Nanobody design against a putative transcriptional regulator

The target is a putative transcriptional regulator from Idiomarinaceae.

Target sequence: MQNAISICKAFGDETRMQIMLMLFSAEELCVCELTAALDLSQPKISRHINILRGANLVESERRGQWMFYRIASSAPAWVDALLQSEQTQFGPALMRANERLSGMASRPSCC

Starting nanobody, numbered sequentially like the target: QVQLVESGGGLVRTGGSLRLSCAASGSLYDYKALKWYRQAPGLQREWIATIYRDRKNRYASSVEGRFTGSRENEETVYLYLNNLEPEDTAVYYCEVFDLSVFQSYWGQGTQVTVSS

Predicted complex (target, then binder):
């Protein structure tokens, strides 16, 4: 059972908020896209993803040998509304993430 | 890049229905989510729906049960607005996100006006 306290605790981290904003914008991303965009190590991204999955905010789907992440279908709709309202505050961080993705020399379609 | 054009807005009475369309200049197949937003005068743009290619759609609580979206084909997405209320009066926009350049593409909007 999800509740607002668990969700708020999961959002109480700048990196996890950035992950959620990217998933809101892109619908789904894999770990290599997140590591490139946020300029963080894969183990650090995976740790944050696991926290988000534990709060039922993120779900995963395996396609071949790769995992894709998206906002969980069970997440309440106010999560999407919160993310929309927070995009302006995190605009500079999202712009930097976009610059890193655009600068990738061999951007994988998904790892 | 894709260009989007919304249409189907208009004037309706309370309780009425409209069908909005989002028409793309090319294929929407690579955009796994298409979002609908609305903006009433003097207010911030509000997310109201995400229409997925491959999973169940998501809706804001203010419209759930009344609005339904569907992908008609690879170039057109619909949003059915039922049981409209004066509070639904707004300009309605569709949007897709292009991950390859990390940018959103928006349509110009279509006006929906709901009278008493």
């Amino acid at each position: 059972m999800q509740n607002a306290i668990s969700i708020c605790k999961a959002f109480g981290d700048e990196t996890r908020m950035q992950i959620m904003l990217m998933l809101f914008s892109a619908e789904e991303l894999c770990v290599c896209e997140l590591t490139a965009a946020l300029d963080l190590s894969q183990p650090k991204i995976s740790r944050h993803i696991n926290i988000l999955r534990g709060a039922n905010l993120v779900e995963s789907e395996r396609r071949g040998q790769w995992m894709f992440y998206r906002i969980a279908s069970s997440a309440p709709a106010w999560v999407d509304a919160l993310l929309q309202s927070e995009q302006t505050q995190f605009g500079p961080a999202l712009m930097r993430a976009n610059e890193r993705l655009s600068g990738m020399a061999s951007r994988p379609s998904c790892c | 890049q894709v260009q989007l054009v919304e249409s189907g807005g208009g004037l309706v009475r309370t309780g009425g229905s409209l069908r909005l369309s989002c028409a793309a200049s090319g294929s929407l197949y690579d955009y796994k989510a298409l979002k609908w937003y609305r903006q009433a005068p003097g207010l911030q743009r509000e997310w109201i729906a995400t229409i997925y290619r491959d999973r169940k759609n998501r809706y804001a609580s203010s419209v759930e049960g009344r609005f339904t979206g569907s992908r008609e084909n690879e170039e057109t997405v619909y949003l059915y607005l039922n049981n409209l209320e004066p509070e639904d009066t707004a300009v309605y926009y569709c949007e897709v996100f292009d991950l390859s350049v990390f940018q959103s593409y928006w349509g110009q909007g279509t006006q929906v006006t709901v009278s008493s």

All structures, and every rise or fall in binding, are computed predictions that no experiment has checked.

1. The binder's F97, in CDR3, rests against target S25 and A26, so what does F97→Y do? Computed binding goes up, and this design becomes the incumbent, the best so far. The ring keeps both contacts and adds a hydrogen bond to target N98. The likely benefit is a hydroxyl that finds a partner without sacrificing the ring's fit.

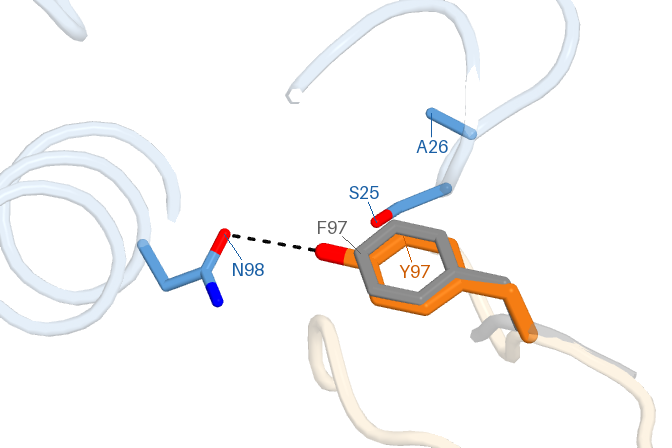
F97→Y beside target S25, A26 and N98, with the old side chain gray, the new one orange and target residues blue. Only one of the repeated predictions is pictured each time, with dashes for its possible hydrogen bonds; the text counts only contacts that most of the models share.

2. With Y97 touching target S25 and A26 and bonding to N98, what follows from Y97→R? Computed binding goes down sharply, and the incumbent stays. Arginine hydrogen-bonds to S25 but loses A26 and N98. A flexible, charged chain probably cannot replace the flat surface of a ring here.

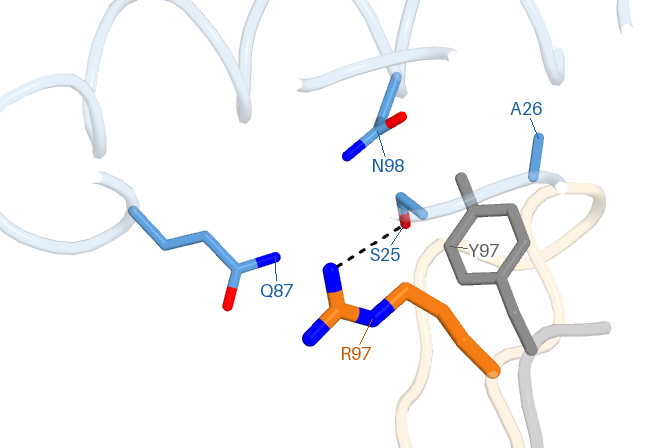
Y97→R with target S25, A26, Q87 and N98.

3. Binder K32 in CDR1 forms a salt bridge with target E28, Y52 in CDR2 leans on E27, and Y97 meets S25, A26 and N98. How do K32→L, Y52→Q and Y97→L fare together? They bring computed binding far down and are dropped. No reliable placement of the binder emerges. Removing a charge pair and two rings could be costly, but the blame cannot be divided.

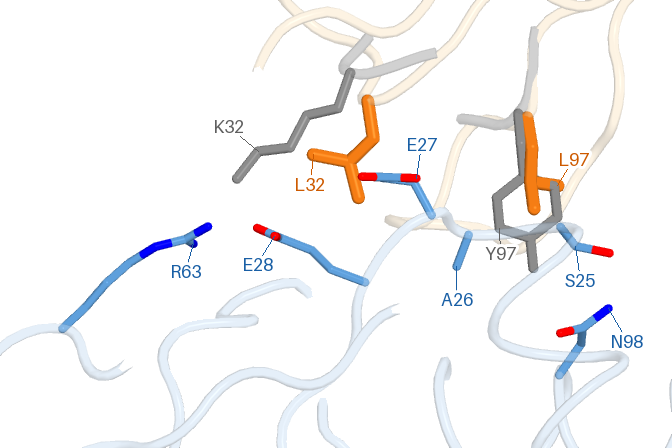
Y97→L and K32→L overlaid on the earlier pose, near target S25, A26, E27, E28 and N98.

4. What about K35→I, Y97→I, V101→T and F102→N? In CDR1, K35 hydrogen-bonds to the backbone of target F24. In CDR3, Y97 bonds to target N98, V101 grazes S102, and F102 lies against N98, L101 and S102. Computed binding goes down a long way, so none is kept. The binder's position becomes uncertain, perhaps because both CDR3 rings and the lysine's bond disappear at once.

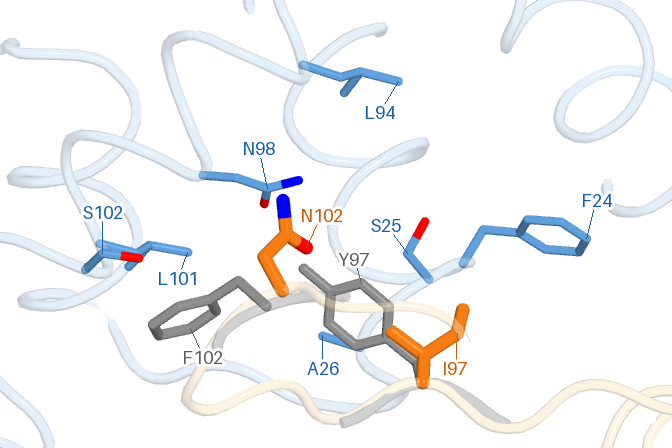
F102→N and Y97→I superimposed on the earlier pose, with target S25, A26, N98, L101 and S102.

5. K35 both touches target F24 and bonds to its backbone, so what does K35→L do alone? Computed binding again goes down steeply, leaving the incumbent in place. There is no dependable pose to inspect. Leucine offers a greasy surface but cannot donate a side-chain hydrogen bond, which suggests the lysine's amino tip matters.

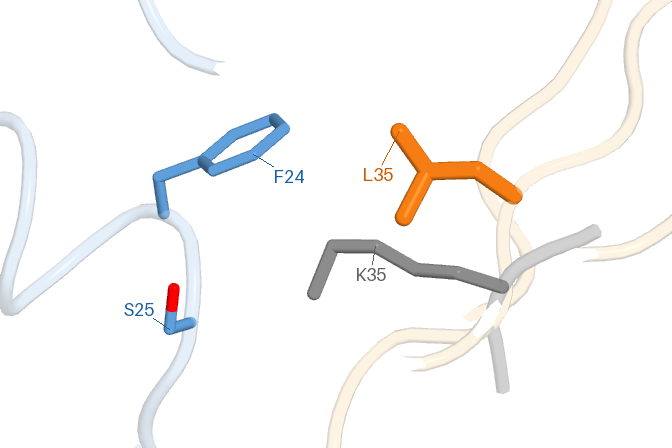
K35→L next to target F24 and S25.

6. Binder A33 in CDR1 brushes target E27, L99 in CDR3 touches A26, and F102 sits against N98, L101 and S102. What comes of A33→S, L99→R and F102→Y? Computed binding goes up, and all three enter the incumbent. S33 settles against E27. R99 forms a salt bridge with target E33, bonds to the E28 backbone and touches L29, F68 and C111, despite the like charge of R107 nearby. Y102 hydrogen-bonds to target E33 and R107. Engaging the acidic E33 plausibly helps, though this design cannot apportion the credit.

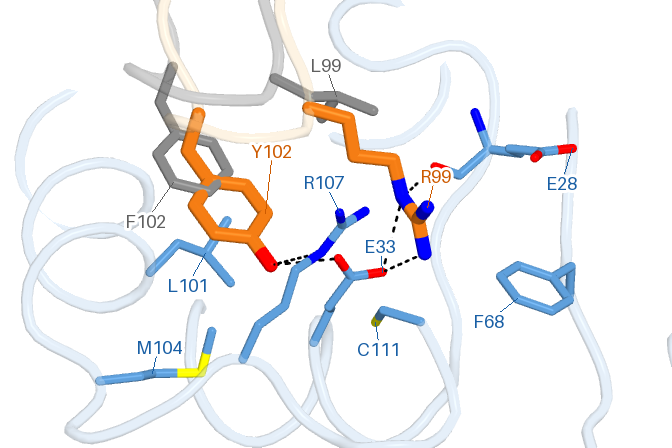
F102→Y and L99→R among target E28, E33, F68, L101, M104 and R107.

7. What if S33→A, Y97→F and R99→L restore starting residues while K56→P alters CDR2? S33 touches target E27, Y97 bonds to N98, R99 pairs with E33, and K56 has no lasting contact. The result is a large step down in computed binding, and the incumbent holds. The complex cannot be modelled with confidence. Lost polar bonds may contribute, but the starting design managed without them, so a proline distorting CDR2 is also a suspect.

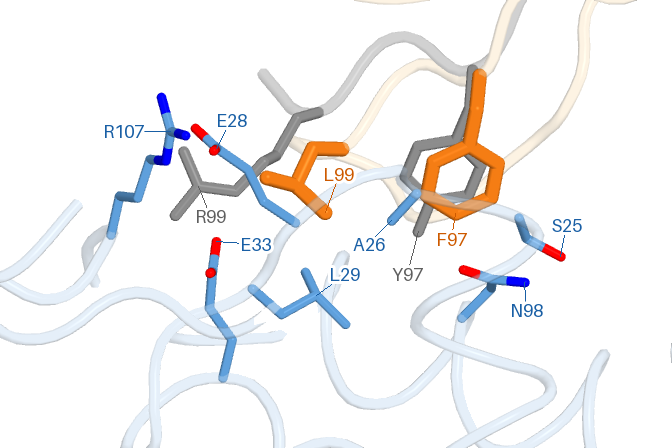
R99→L and Y97→F placed on the earlier pose, with target S25, A26, E28, E33 and N98.

8. Binder Y52 touches target E27, R55 in CDR2 forms salt bridges with E27 and E59, and Y102 bonds to E33 and R107. Where do Y52→E, R55→F and Y102→L lead? Computed binding goes down heavily, and the changes are set aside. E52 gains a salt bridge with target R70, but F55 keeps only its contact with R70, and L102 touches just target L101 and S102. The new charge pair apparently cannot repay the polar contacts given up.

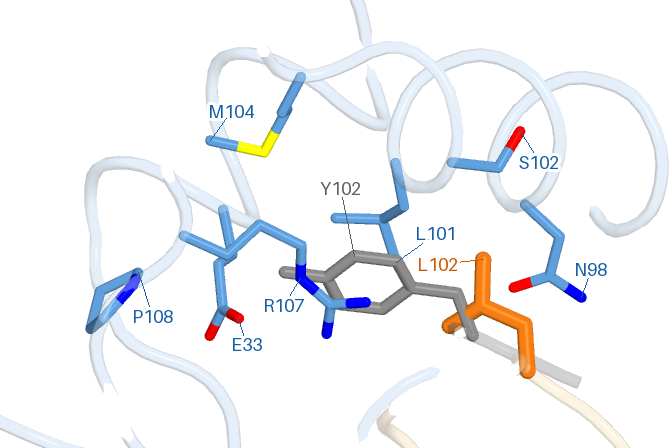
Y102→L with target E33, L101, S102, M104 and R107.

9. How does K35→S affect a position that bonds to the backbone of target F24? Down goes computed binding, by a wide margin, and lysine stays. No trustworthy pose results. Serine can donate a hydrogen bond but is much shorter, so together with the leucine result this suggests the site needs both reach and a polar, perhaps charged, tip.

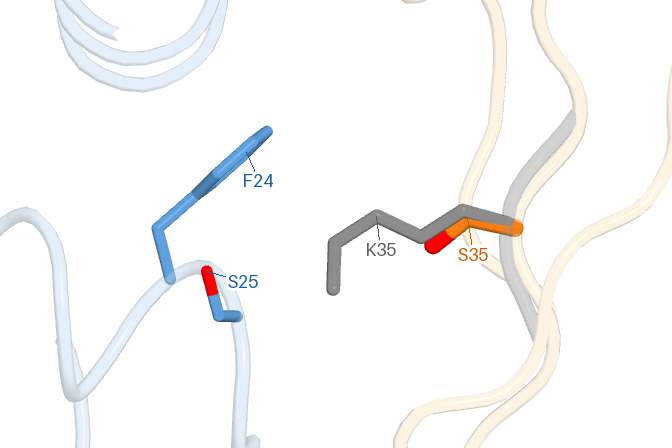
K35→S mapped onto the earlier pose, beside target F24 and S25.

10. R99 pairs with target E33 and bonds to the E28 backbone, while lying near the positive R107. What is the effect of R99→F? Computed binding goes down markedly, so arginine remains. Phenylalanine touches target A26, L29, E33 and R107 but makes neither polar link. As this change stands alone, it suggests those links outweigh any repulsion from R107.

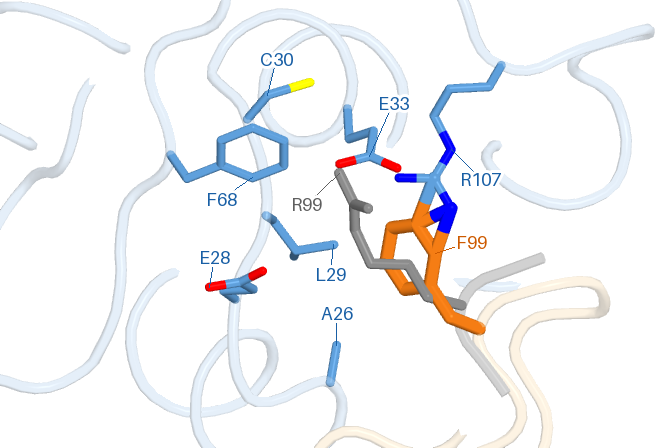
R99→F near target A26, E28, L29, E33 and R107.

11. V101 bonds through its backbone to target S102, so what happens with V101→S? Computed binding holds about level, and the incumbent is retained. Serine makes the same bond. A contact made by the main chain probably leaves some freedom in the choice of side chain.

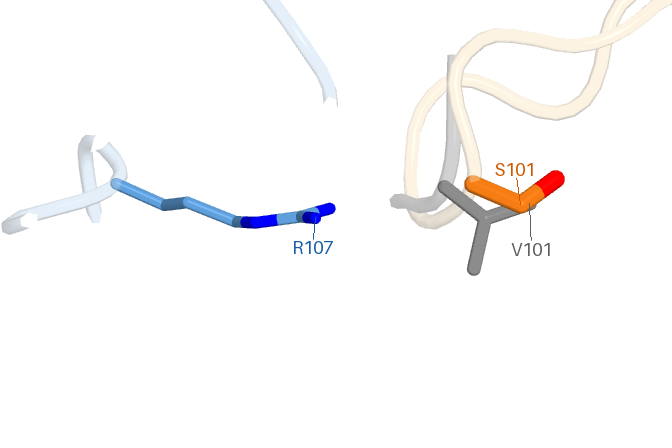
V101→S with target R107.

12. Binder S33 touches target E27, R55 bridges to E27 and E59, and Y97 meets S25, A26 and N98. What do S33→F, R55→P and Y97→L produce? They send computed binding far down and are discarded. The binder adopts a different pose, with F33 against A26 and E27, P55 out of steady contact, and L97 touching only S25. Added bulk, lost salt bridges or the missing tyrosine could each have moved it.

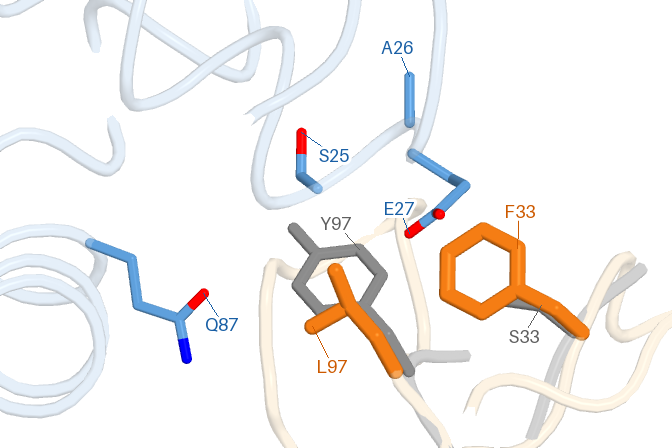
Y97→L and S33→F with target S25, A26, E27 and Q87, the old binder overlaid on the new pose.

13. What does S33→G do, removing the side chain that rests on target E27? Computed binding is essentially unchanged, and the incumbent stands. Glycine only skims E27, while binder Y52 gains a hydrogen bond to it. Either that compensates or the serine contributes little.

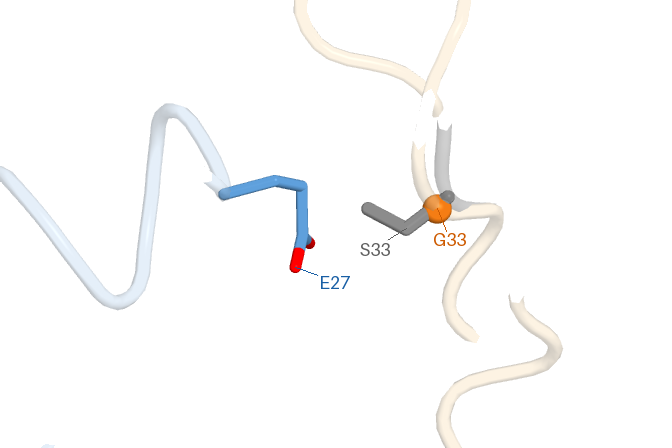
S33→G beside target E27.

14. How does the binder respond to S33→I, R55→Y, Y97→Q and R99→P? The old residues respectively touch target E27, bridge to E27 and E59, bond to N98 and pair with E33. Computed binding goes down substantially, and nothing is carried forward. In a shifted pose, I33 touches A26 and E27, and Y55 hydrogen-bonds to E28, R63 and R70. However, Q97 hardly reaches the target and P99 loses contact. The new bonds seem a poor trade for both arginines' salt bridges and the ring at 97.

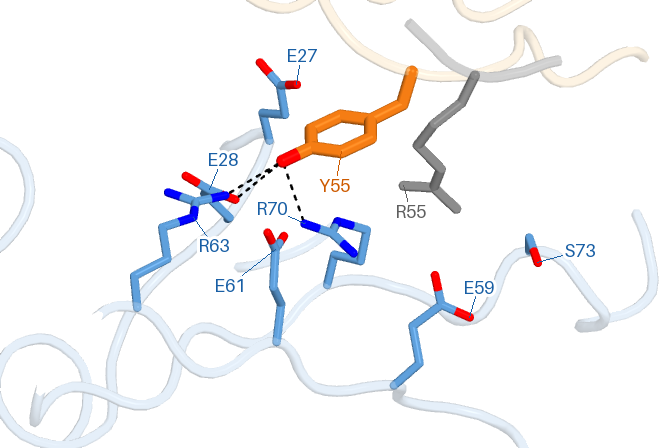
R55→Y among target E27, E28, E59, R63 and R70.

15. Binder S33 touches target E27, Y59 in CDR2 grazes A77, V101 bonds to the target's S102, and Y102 bonds to E33 and R107. What is the result of S33→A, Y59→I, V101→T and Y102→W? Computed binding goes up, giving a new incumbent with all four. The first three keep much the same contacts. W102 gives up the tyrosine's bonds but lies against target L29, E33, L101 and S102 and bonds to the L101 backbone. Its broader ring may cover the leucines better, though no design tests it alone.

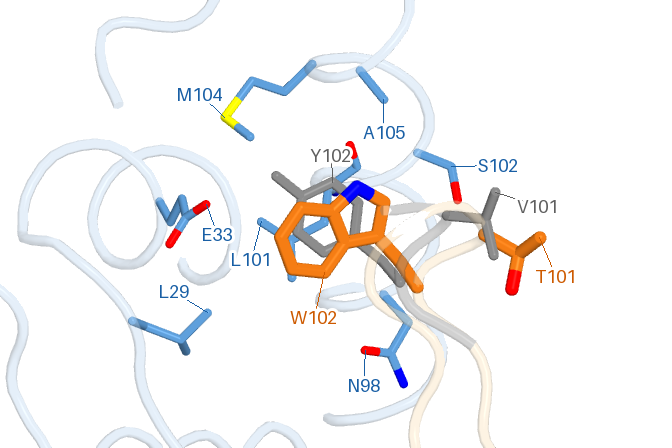
Y102→W and V101→T with target L29, E33, L101, S102 and M104.

16. In this incumbent, Y97 lies against target S25, A26 and N98 and bonds to N98, so what does Y97→R do now? Computed binding goes down by a large amount, and tyrosine stays. Arginine touches only S25, while binder W102 gains contact with target M22 and A26 but loses E33. As in design 2, the likely cost is the missing ring and its bond to N98.

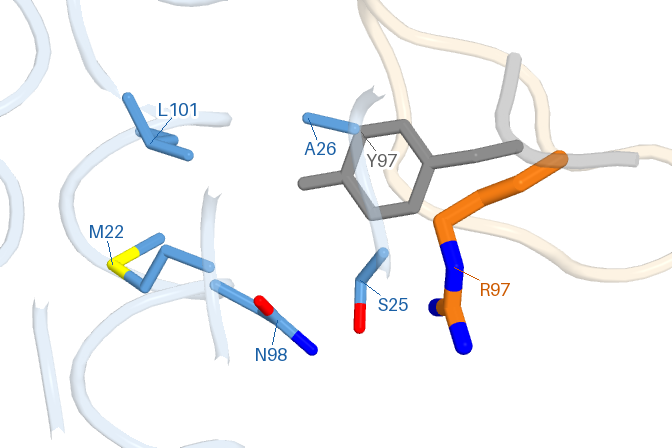
Y97→R with target M22, S25, A26, N98 and L101.

Design 15 is the best overall, with a confidently modelled interface and computed binding far above the start. Its net changes are Y59→I, F97→Y, L99→R, V101→T and F102→W.

Final sequence: QVQLVESGGGLVRTGGSLRLSCAASGSLYDYKALKWYRQAPGLQREWIATIYRDRKNRIASSVEGRFTGSRENEETVYLYLNNLEPEDTAVYYCEVYDRSTWQSYWGQGTQVTVSS

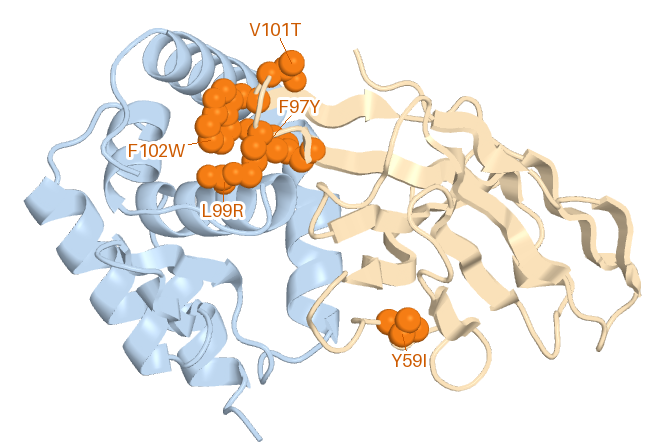
The final complex, with the target pale blue, the binder pale orange and side chains that differ from the start as orange spheres.

Against this target, the predictions favor tyrosine at binder position 97, covering target S25 and A26 and bonding to N98, arginine at 99 to pair with target E33, and lysine at 35 to reach the F24 backbone. Single changes support each of these. They also favor a large aromatic at 102 against target L29 and L101, and keeping R55 by target E27 and E59 and K32 by E28, though that evidence comes from combined changes. Binder W47 against target F24 and Q84, and R58 paired with target D80, contribute contacts but are never varied.

Binder position 33 accepts alanine, serine or glycine, and 101 accepts valine, serine or threonine. The predictions argue against arginine at 97, phenylalanine at 99, and leucine or serine at 35. Prolines at 55, 56 or 99 and bulky residues at 33 also warrant caution, although they appear only alongside other changes.